# Shaping a minibinder against the abasic site processing protein

The target is the abasic site processing protein: MCARYELLTTLEGIAAGVVLRTPPTDDQVHKARAFERGEVRPTNLAPIITPDRTLAWIPWGLAVDWQNQPVINARAETLGSKPTFQPLLNRRCLVPASAYFEWRVTGREKIKTRIRADHSNVFTFAGLLSDNRFLIITCAPAPAIANIHDRMPVILDRAGQDLWLSDRPYSEVKSVLAPFGGDLAFEEITPPPKRQGVLVF

The starting binder is: MRRRKRKHSDDQIDIIADQLDIHIRKMGDYAPEYDRRAAKDLFNYLIRIQNDDDILEIVDRFRSNDLREELIELIREELR

This is the structural model for those sequences.
């Protein structure tokens, strides 16, 4: 499940990974410049791409009335049949990212791992919108990262982006919600070592 | 005493189990504050519903075996 991603690029970098409406408005330029690049966590405002190919800055996580935590993901495999998500199937967006993070569990250790696409500085997740909030759709992992976690965000190539943002009904676009077919790279992020005041015992 | 009070649909149980897995997975030495708080809030919610069928279904649908054992330990400690 995706609960942390990274966006390290500006409006121009996002435009290299996805077709955006041009020219951008003055408000979009201002918000893109004001956005603090770095890690994105649930509840943060983050840029998403609406079907009209414009950026909006909205919070990550849908509000529901049956729990106190926002809903941040939906599984592609059951999305079409779940009452929570069925009203949202035609409320589609793209979520630009530079990388995402998973924690690989090995015994009692939980190792933060950064995952990115090899040939792109920006890719997009498939997302859904509700009430000016978004969630990220997940799927089974690509083989290269299956030992890190048993889920991944749906990452869309250009053709998948076009289909996901189209006017077509969900039944005609749901096939794009699949494991990423391109090359993925990953690196483990170790905790910083203790260097201050050498402690023996 | 056959009264069983089901509070959550299958849909909601799946979502709760998935979100507990997300946040518990980050509860190591460098747990982000948000994830620690979110896991605690979801766990406290689970304990308050006091519905054994819902709790058992959430544990059963918990996908990560190692994290399921951690979740079970947390539940046992709260019910002592």
């Amino acid at each position: 499940m995706c609960a942390r991603y990274e966006l390290l690029t500006t409006l121009e970098g996002i435009a290299a990974g996805v077709v955006l409406r041009t020219p951008p408005t003055d408000d979009q330029v201002h918000k893109a410049r004001a956005f603090e690049r770095g890690e994105v966590r649930p509840t943060n405002l983050a840029p998403i791409i609406t079907p009209d190919r414009t950026l909006a800055w909205i919070p990550w996580g849908l509000a529901v009335d049956w729990q106190n935590q926002p809903v941040i993901n939906a599984r592609a495999e059951t999305l079409g049949s779940k009452p929570t998500f069925q009203p949202l199937l035609n409320r589609r967006c793209l979520v630009p990212a530079s990388a995402y993070f998973e924690w690989r569990v090995t015994g009692r250790e939980k190792i933060k791992t950064r995952i990115r696409a090899d040939h792109s500085n920006v890719f997009t997740f498939a997302g859904l919108l509700s009430d000016n909030r978004f969630l990220i759709i997940t799927c089974a992992p690509a083989p290269a990262i299956a030992n890190i976690h048993d889920r991944m965000p749906v990452i869309l190539d250009r053709a998948g982006q076009d289909l996901w943002l189209s006017d077509r009904p969900y039944s005609e676009v749901k096939s794009v919600l699949a494991p990423f077919g391109g090359d993925l790279a990953f690196e483990e992020i170790t905790p910083p070592p203790k260097r201050q005041g050498v402690l023996v015992f | 005493m056959r009264r069983r009070k089901r509070k959550h649909s299958d849909d909601q149980i799946d979502i709760i189990a998935d979100q507990l897995d997300i946040h518990i997975r980050k509860m190591g030495d460098y747990a982000p504050e948000y994830d620690r708080r979110a896991a605690k809030d979801l766990f406290n919610y689970l304990i308050r519903i006091q519905n054994d069928d819902d709790i058992l279904e959430i544990v059963d649908r918990f996908r990560s075996n190692d994290l399921r054992e951690e979740l079970i330990e947390l539940i046992r400690e709260e019910l002592r």

Nothing here is measured in a lab: all structures and effects on binding are computed predictions.

## Helix 1 and its helix 2 neighbors

The first mutant, I16S/I24W, is predicted to bind far worse than the start. On the binder's helix 1, I16 rests against target W66, while I24 only grazes target K110. Serine would offer W66 less nonpolar surface, and tryptophan may be too bulky, but the mutant has no reliable pose and the effects cannot be separated.

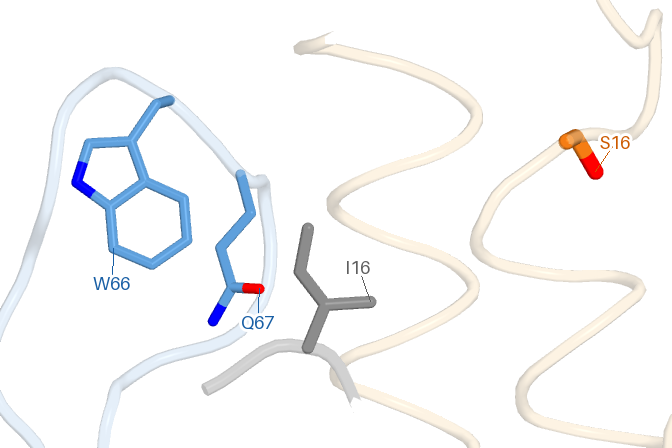
I16S overlaid on the earlier pose, with the old side chain gray, the new one orange, and target W66 and Q67 blue. Only one of the repeated predictions is pictured each time, with dashes for its possible hydrogen bonds; the text counts only contacts that most of the models share.

With Q19I/Y45D, predicted affinity is much lower. Binder Q19 and, on helix 2, Y45 originally hydrogen-bond to the target backbone at P70 and W66, respectively. Neither new side chain would normally donate such a bond, though the mutant's placement is too uncertain to confirm that explanation.

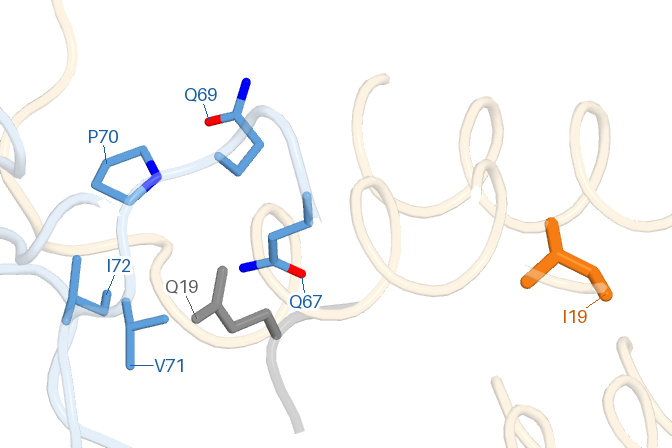
Q19I overlaid on the earlier pose, beside target Q67 and Q69 through I72.

D18M/A38S is expected to hurt binding. Methionine keeps binder D18's packing against target M1 and adds target N73, but gives up a salt bridge to target R75. On helix 2, serine hydrogen-bonds to target Q69, where alanine simply packed. The lost charge pair may outweigh these gains.

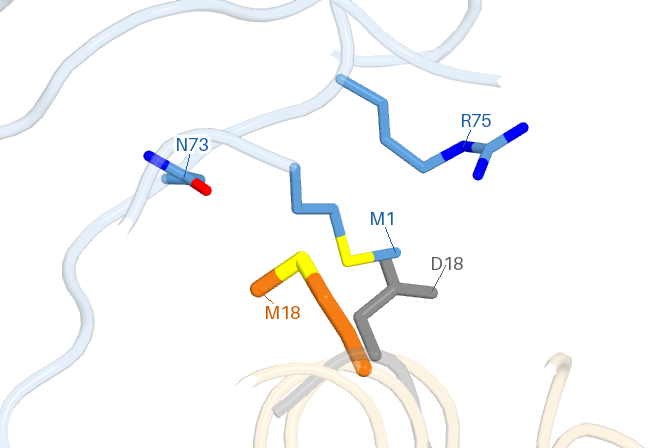
D18M beside target M1, N73 and R75.

I15Q/D35Q is predicted to weaken binding sharply. Binder I15 nestles among target W66, V71, T84 and F85, and binder D35 pairs with target R4. No dependable pose emerges, but a polar amide in that largely hydrophobic patch and the removal of a charge could both be costly.

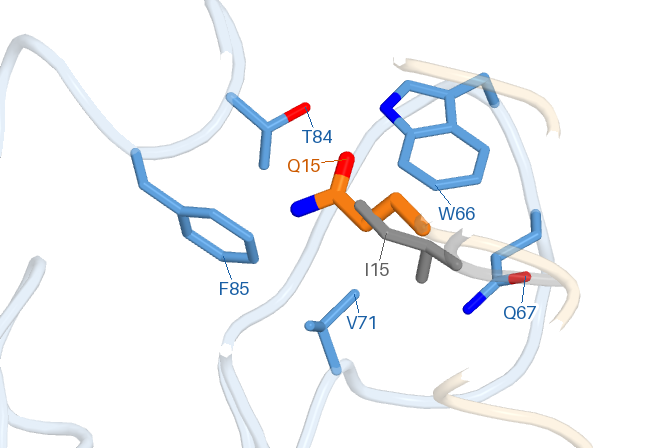
I15Q overlaid on the earlier pose, among target W66, V71, T84 and F85.

D11I alone lowers predicted affinity. Early in helix 1, D11 lies against target K82 and P83 and hydrogen-bonds to both the side chain and backbone of target T84. Isoleucine retains only the K82 contact, and binder D14's salt bridge to that lysine also goes. This spot appears to need a hydrogen-bond acceptor.

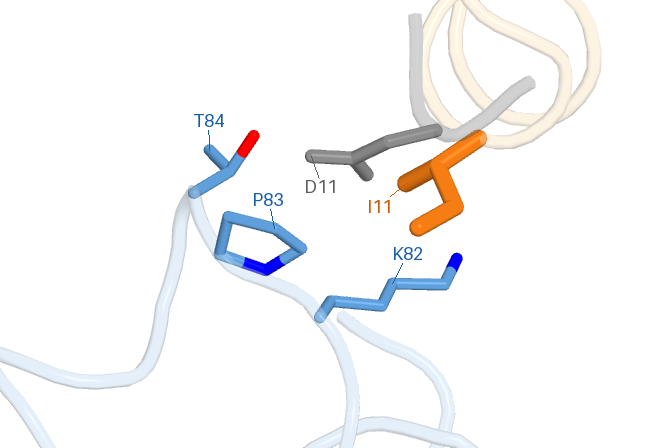
D11I beside target K82, P83 and T84.

Next door, Q12I is predicted to bind worse. Both side chains touch target W66, but the binder shifts, bringing its H8 against W66 and breaking the bond from its R25 to the backbone of target W103. The branched side chain may seat the whole helix less well.

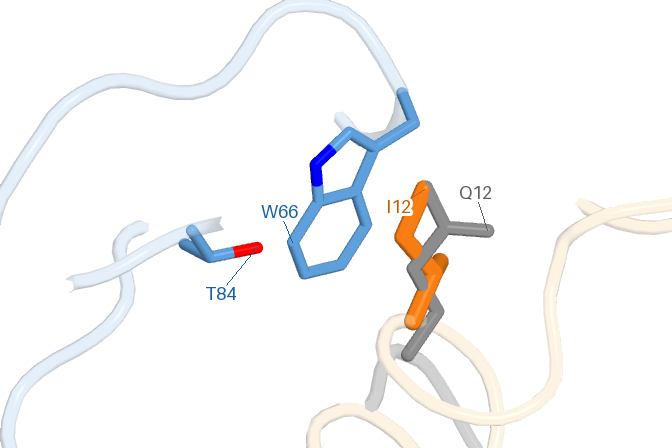
Q12I with target W66 and T84.

## Helix 1 and the loop that follows

Q19I/K26E is expected to hurt binding. The mutations remove the amide that bonds to target P70 and reverse the charge of a lysine lying against target W103. With no trustworthy pose for the mutant, either could be responsible.

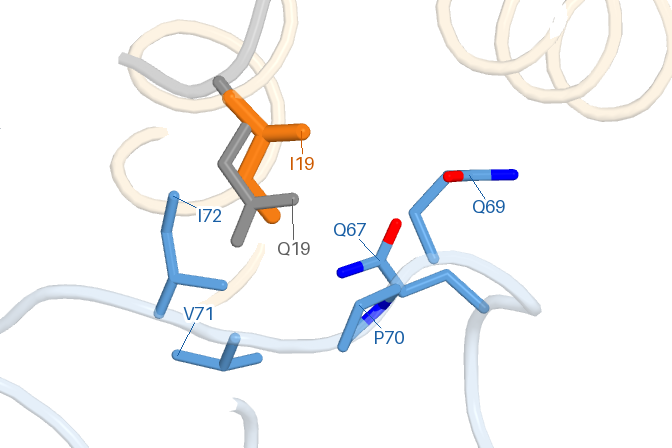
Q19I with target Q67 and Q69 through I72.

Q19G/P32F leaves predicted affinity about the same, so the start remains the best design so far. Glycine drops the bond to target P70, and binder R25 loses its hydrogen bonds to target W103 and H149. In the loop, phenylalanine reaches target R108 and E109, where proline only brushed target R4. Either the new packing compensates, or those bonds contribute little.

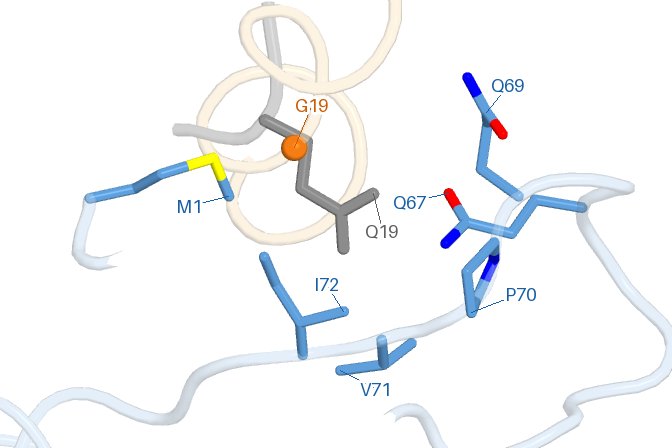
Q19G with target M1, Q67 and Q69 through I72.

For Y30N/L42V, the prediction is weaker binding. Loop residue Y30 lies against target P191 and P192, and L42 on helix 2 meets target Q69. Their smaller replacements lose nearly all of this contact, and the binder shifts, suggesting that one or both positions need reach.

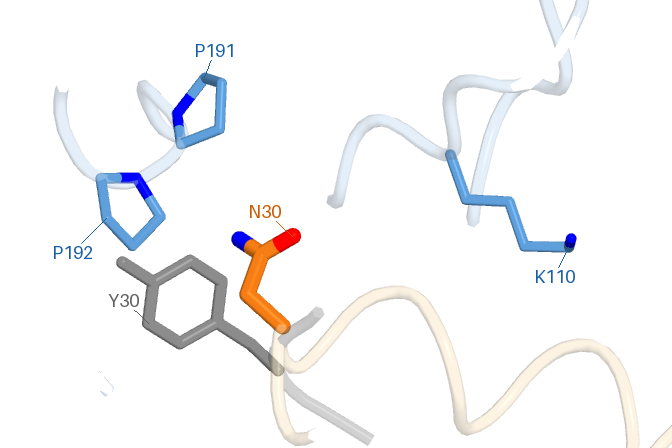
Y30N near target K110, P191 and P192.

I15F/I22S is predicted to bind far worse, and its placement is unresolved. Phenylalanine may overfill the space binder I15 occupies by target W66 and F85, while serine would poorly replace binder I22 against target M1 and I72. Neither effect is isolated.

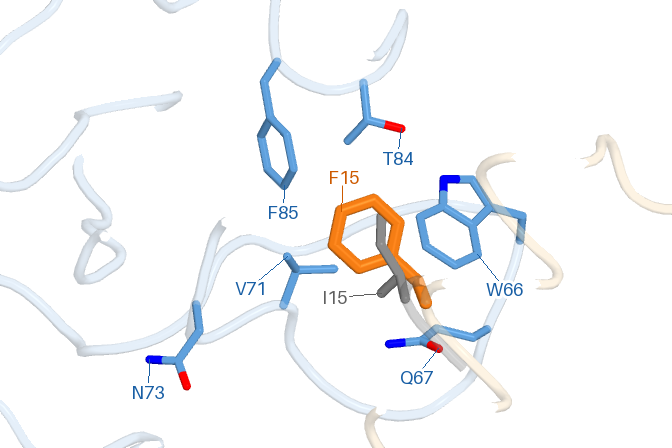
I15F among target W66, V71, T84 and F85.

D18K lowers predicted affinity steeply. No reliable pose results, but the mutation would put a positive charge beside target R75, the aspartate's salt-bridge partner. Together with the earlier methionine mutant, this points to a preference for an acid at position 18.

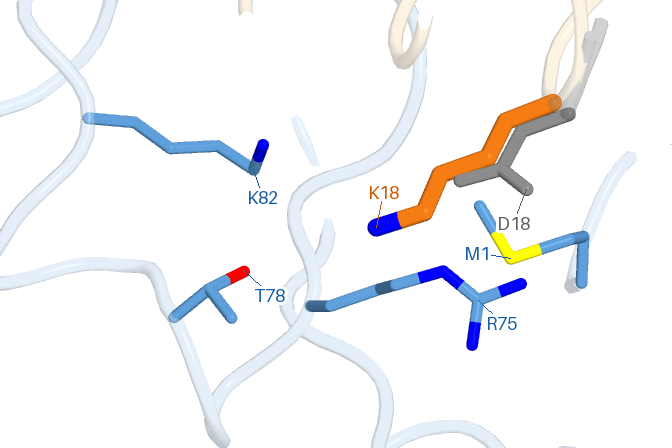
D18K overlaid on the earlier pose, near target M1, R75, T78 and K82.

## Around target P42, Q69 and R4

R6L/A38E is predicted to strengthen binding greatly. Neither arginine nor leucine at loop position 6 holds a lasting target contact, and E38 only skims target P42, where alanine lay against target Q69. Elsewhere, binder E73 gains a salt bridge to target R108 and binder K26 meets target A3, while other contacts go, including binder D41's bond to Q69. These exchanges do not readily explain so large a gain. Both mutations carry forward in the best design so far.

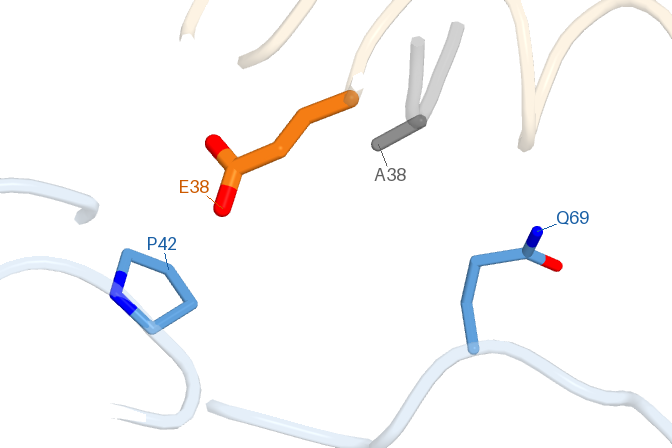
A38E with target P42 and Q69.

On that background, Q19I/K26R is expected to hurt badly. Binder Q19 bonds to target P70, and binder K26 lies against target A3 and W103, close to the positive R4. Arginine keeps that like charge and adds bulk, but no convincing pose shows the consequences. Every mutant containing Q19I fares worse while the one with glycine holds level, hinting that isoleucine's shape matters more than the lost bond.

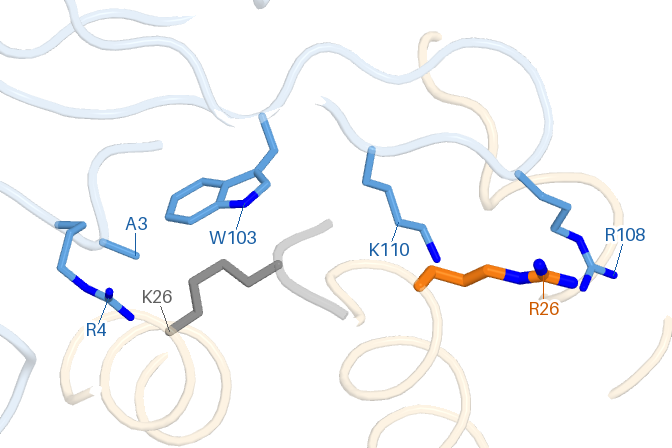
K26R overlaid on the earlier pose, near target A3, R4 and W103.

## Helices 4 and 2

Predicted affinity is higher with E78A. This helix 4 position has no persistent target contact before or after, yet binder H8 now meets target W66, binder I22 regains target I72, and binder H23 hydrogen-bonds to target Q69. The effect is presumably indirect, perhaps through alanine's preference for helices or the change in charge. E78A joins the best design so far.

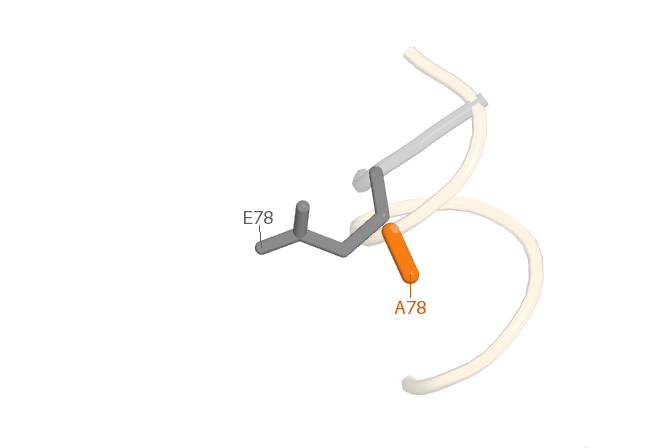
E78A, with no target residue near enough to draw.

Added to that design, Y45M is predicted to weaken binding. The helix 2 tyrosine now rests on target Q67, whereas methionine turns to target Q69. Binder H23 and L42 lose their contacts with Q69, and binder D35 loses its salt bridge to target R4. Methionine may be displacing useful neighbors.

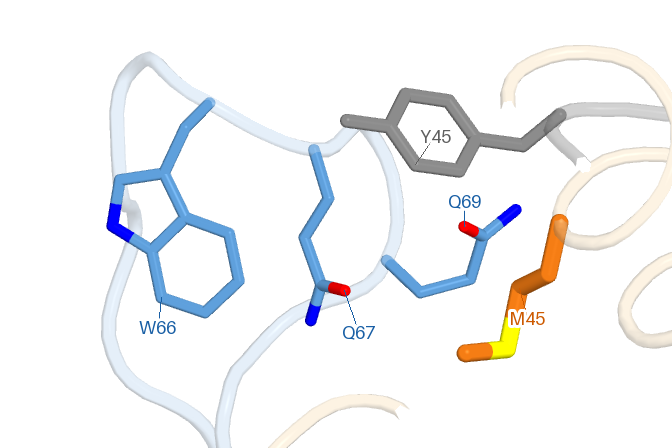
Y45M beside target W66, Q67 and Q69.

E70W is expected to hurt binding. On helix 4, E70 lies against target R108 and forms a salt bridge with target K110. Tryptophan merely packs against K110, and binder E73's bridge to R108 disappears too. This basic patch seems to favor negative charge over aromatic bulk.

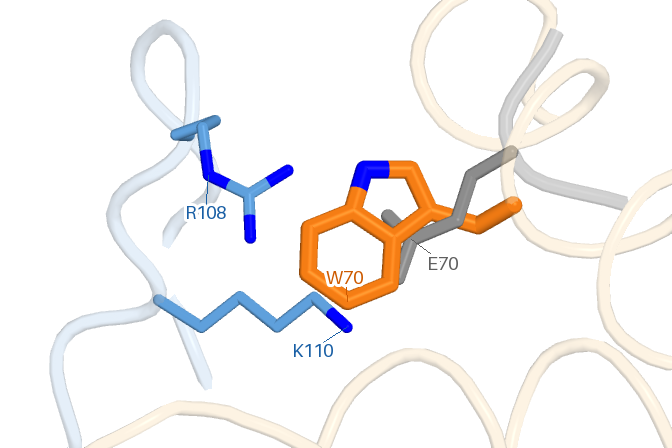
E70W beside target R108 and K110.

## The whole interface

The best design overall is R6L/A38E/E78A, predicted to bind far better than the start: MRRRKLKHSDDQIDIIADQLDIHIRKMGDYAPEYDRREAKDLFNYLIRIQNDDDILEIVDRFRSNDLREELIELIREALR

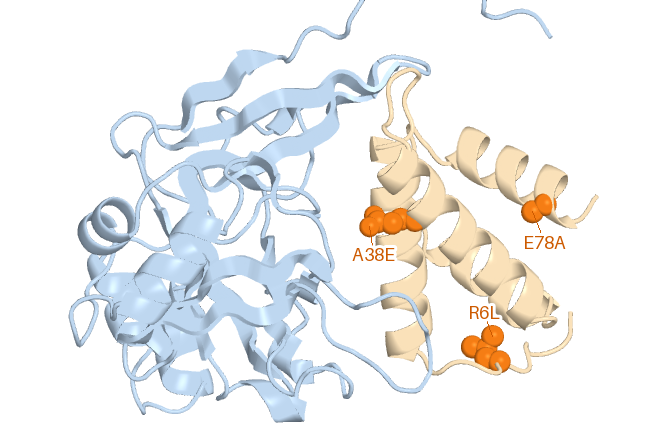
The final complex, with the target pale blue, the binder pale orange, and side chains that differ from the start as orange spheres.

The predictions favor a binder whose helix 1 pairs hydrophobic packing with well-placed acids. Binder I15 and I16 cover target W66, and binder I22 meets target M1 and I72, although these isoleucines are only changed in double mutants. Single mutants give firmer support for binder D11 accepting hydrogen bonds from target T84, D18 facing target R75, and, on helix 4, E70 facing target K110. They also favor glutamine at binder position 12 and tyrosine at 45, along the target's W66 loop.

The favored mutations, R6L with A38E and then E78A, lie at or beyond the edge of this interface and leave its central side chains in place. What the predictions disfavor is trading the contacting acids for hydrophobic residues, setting a positive charge against target R75 and, less certainly, putting isoleucine at binder position 19 or polar side chains at 15, 16 and 22.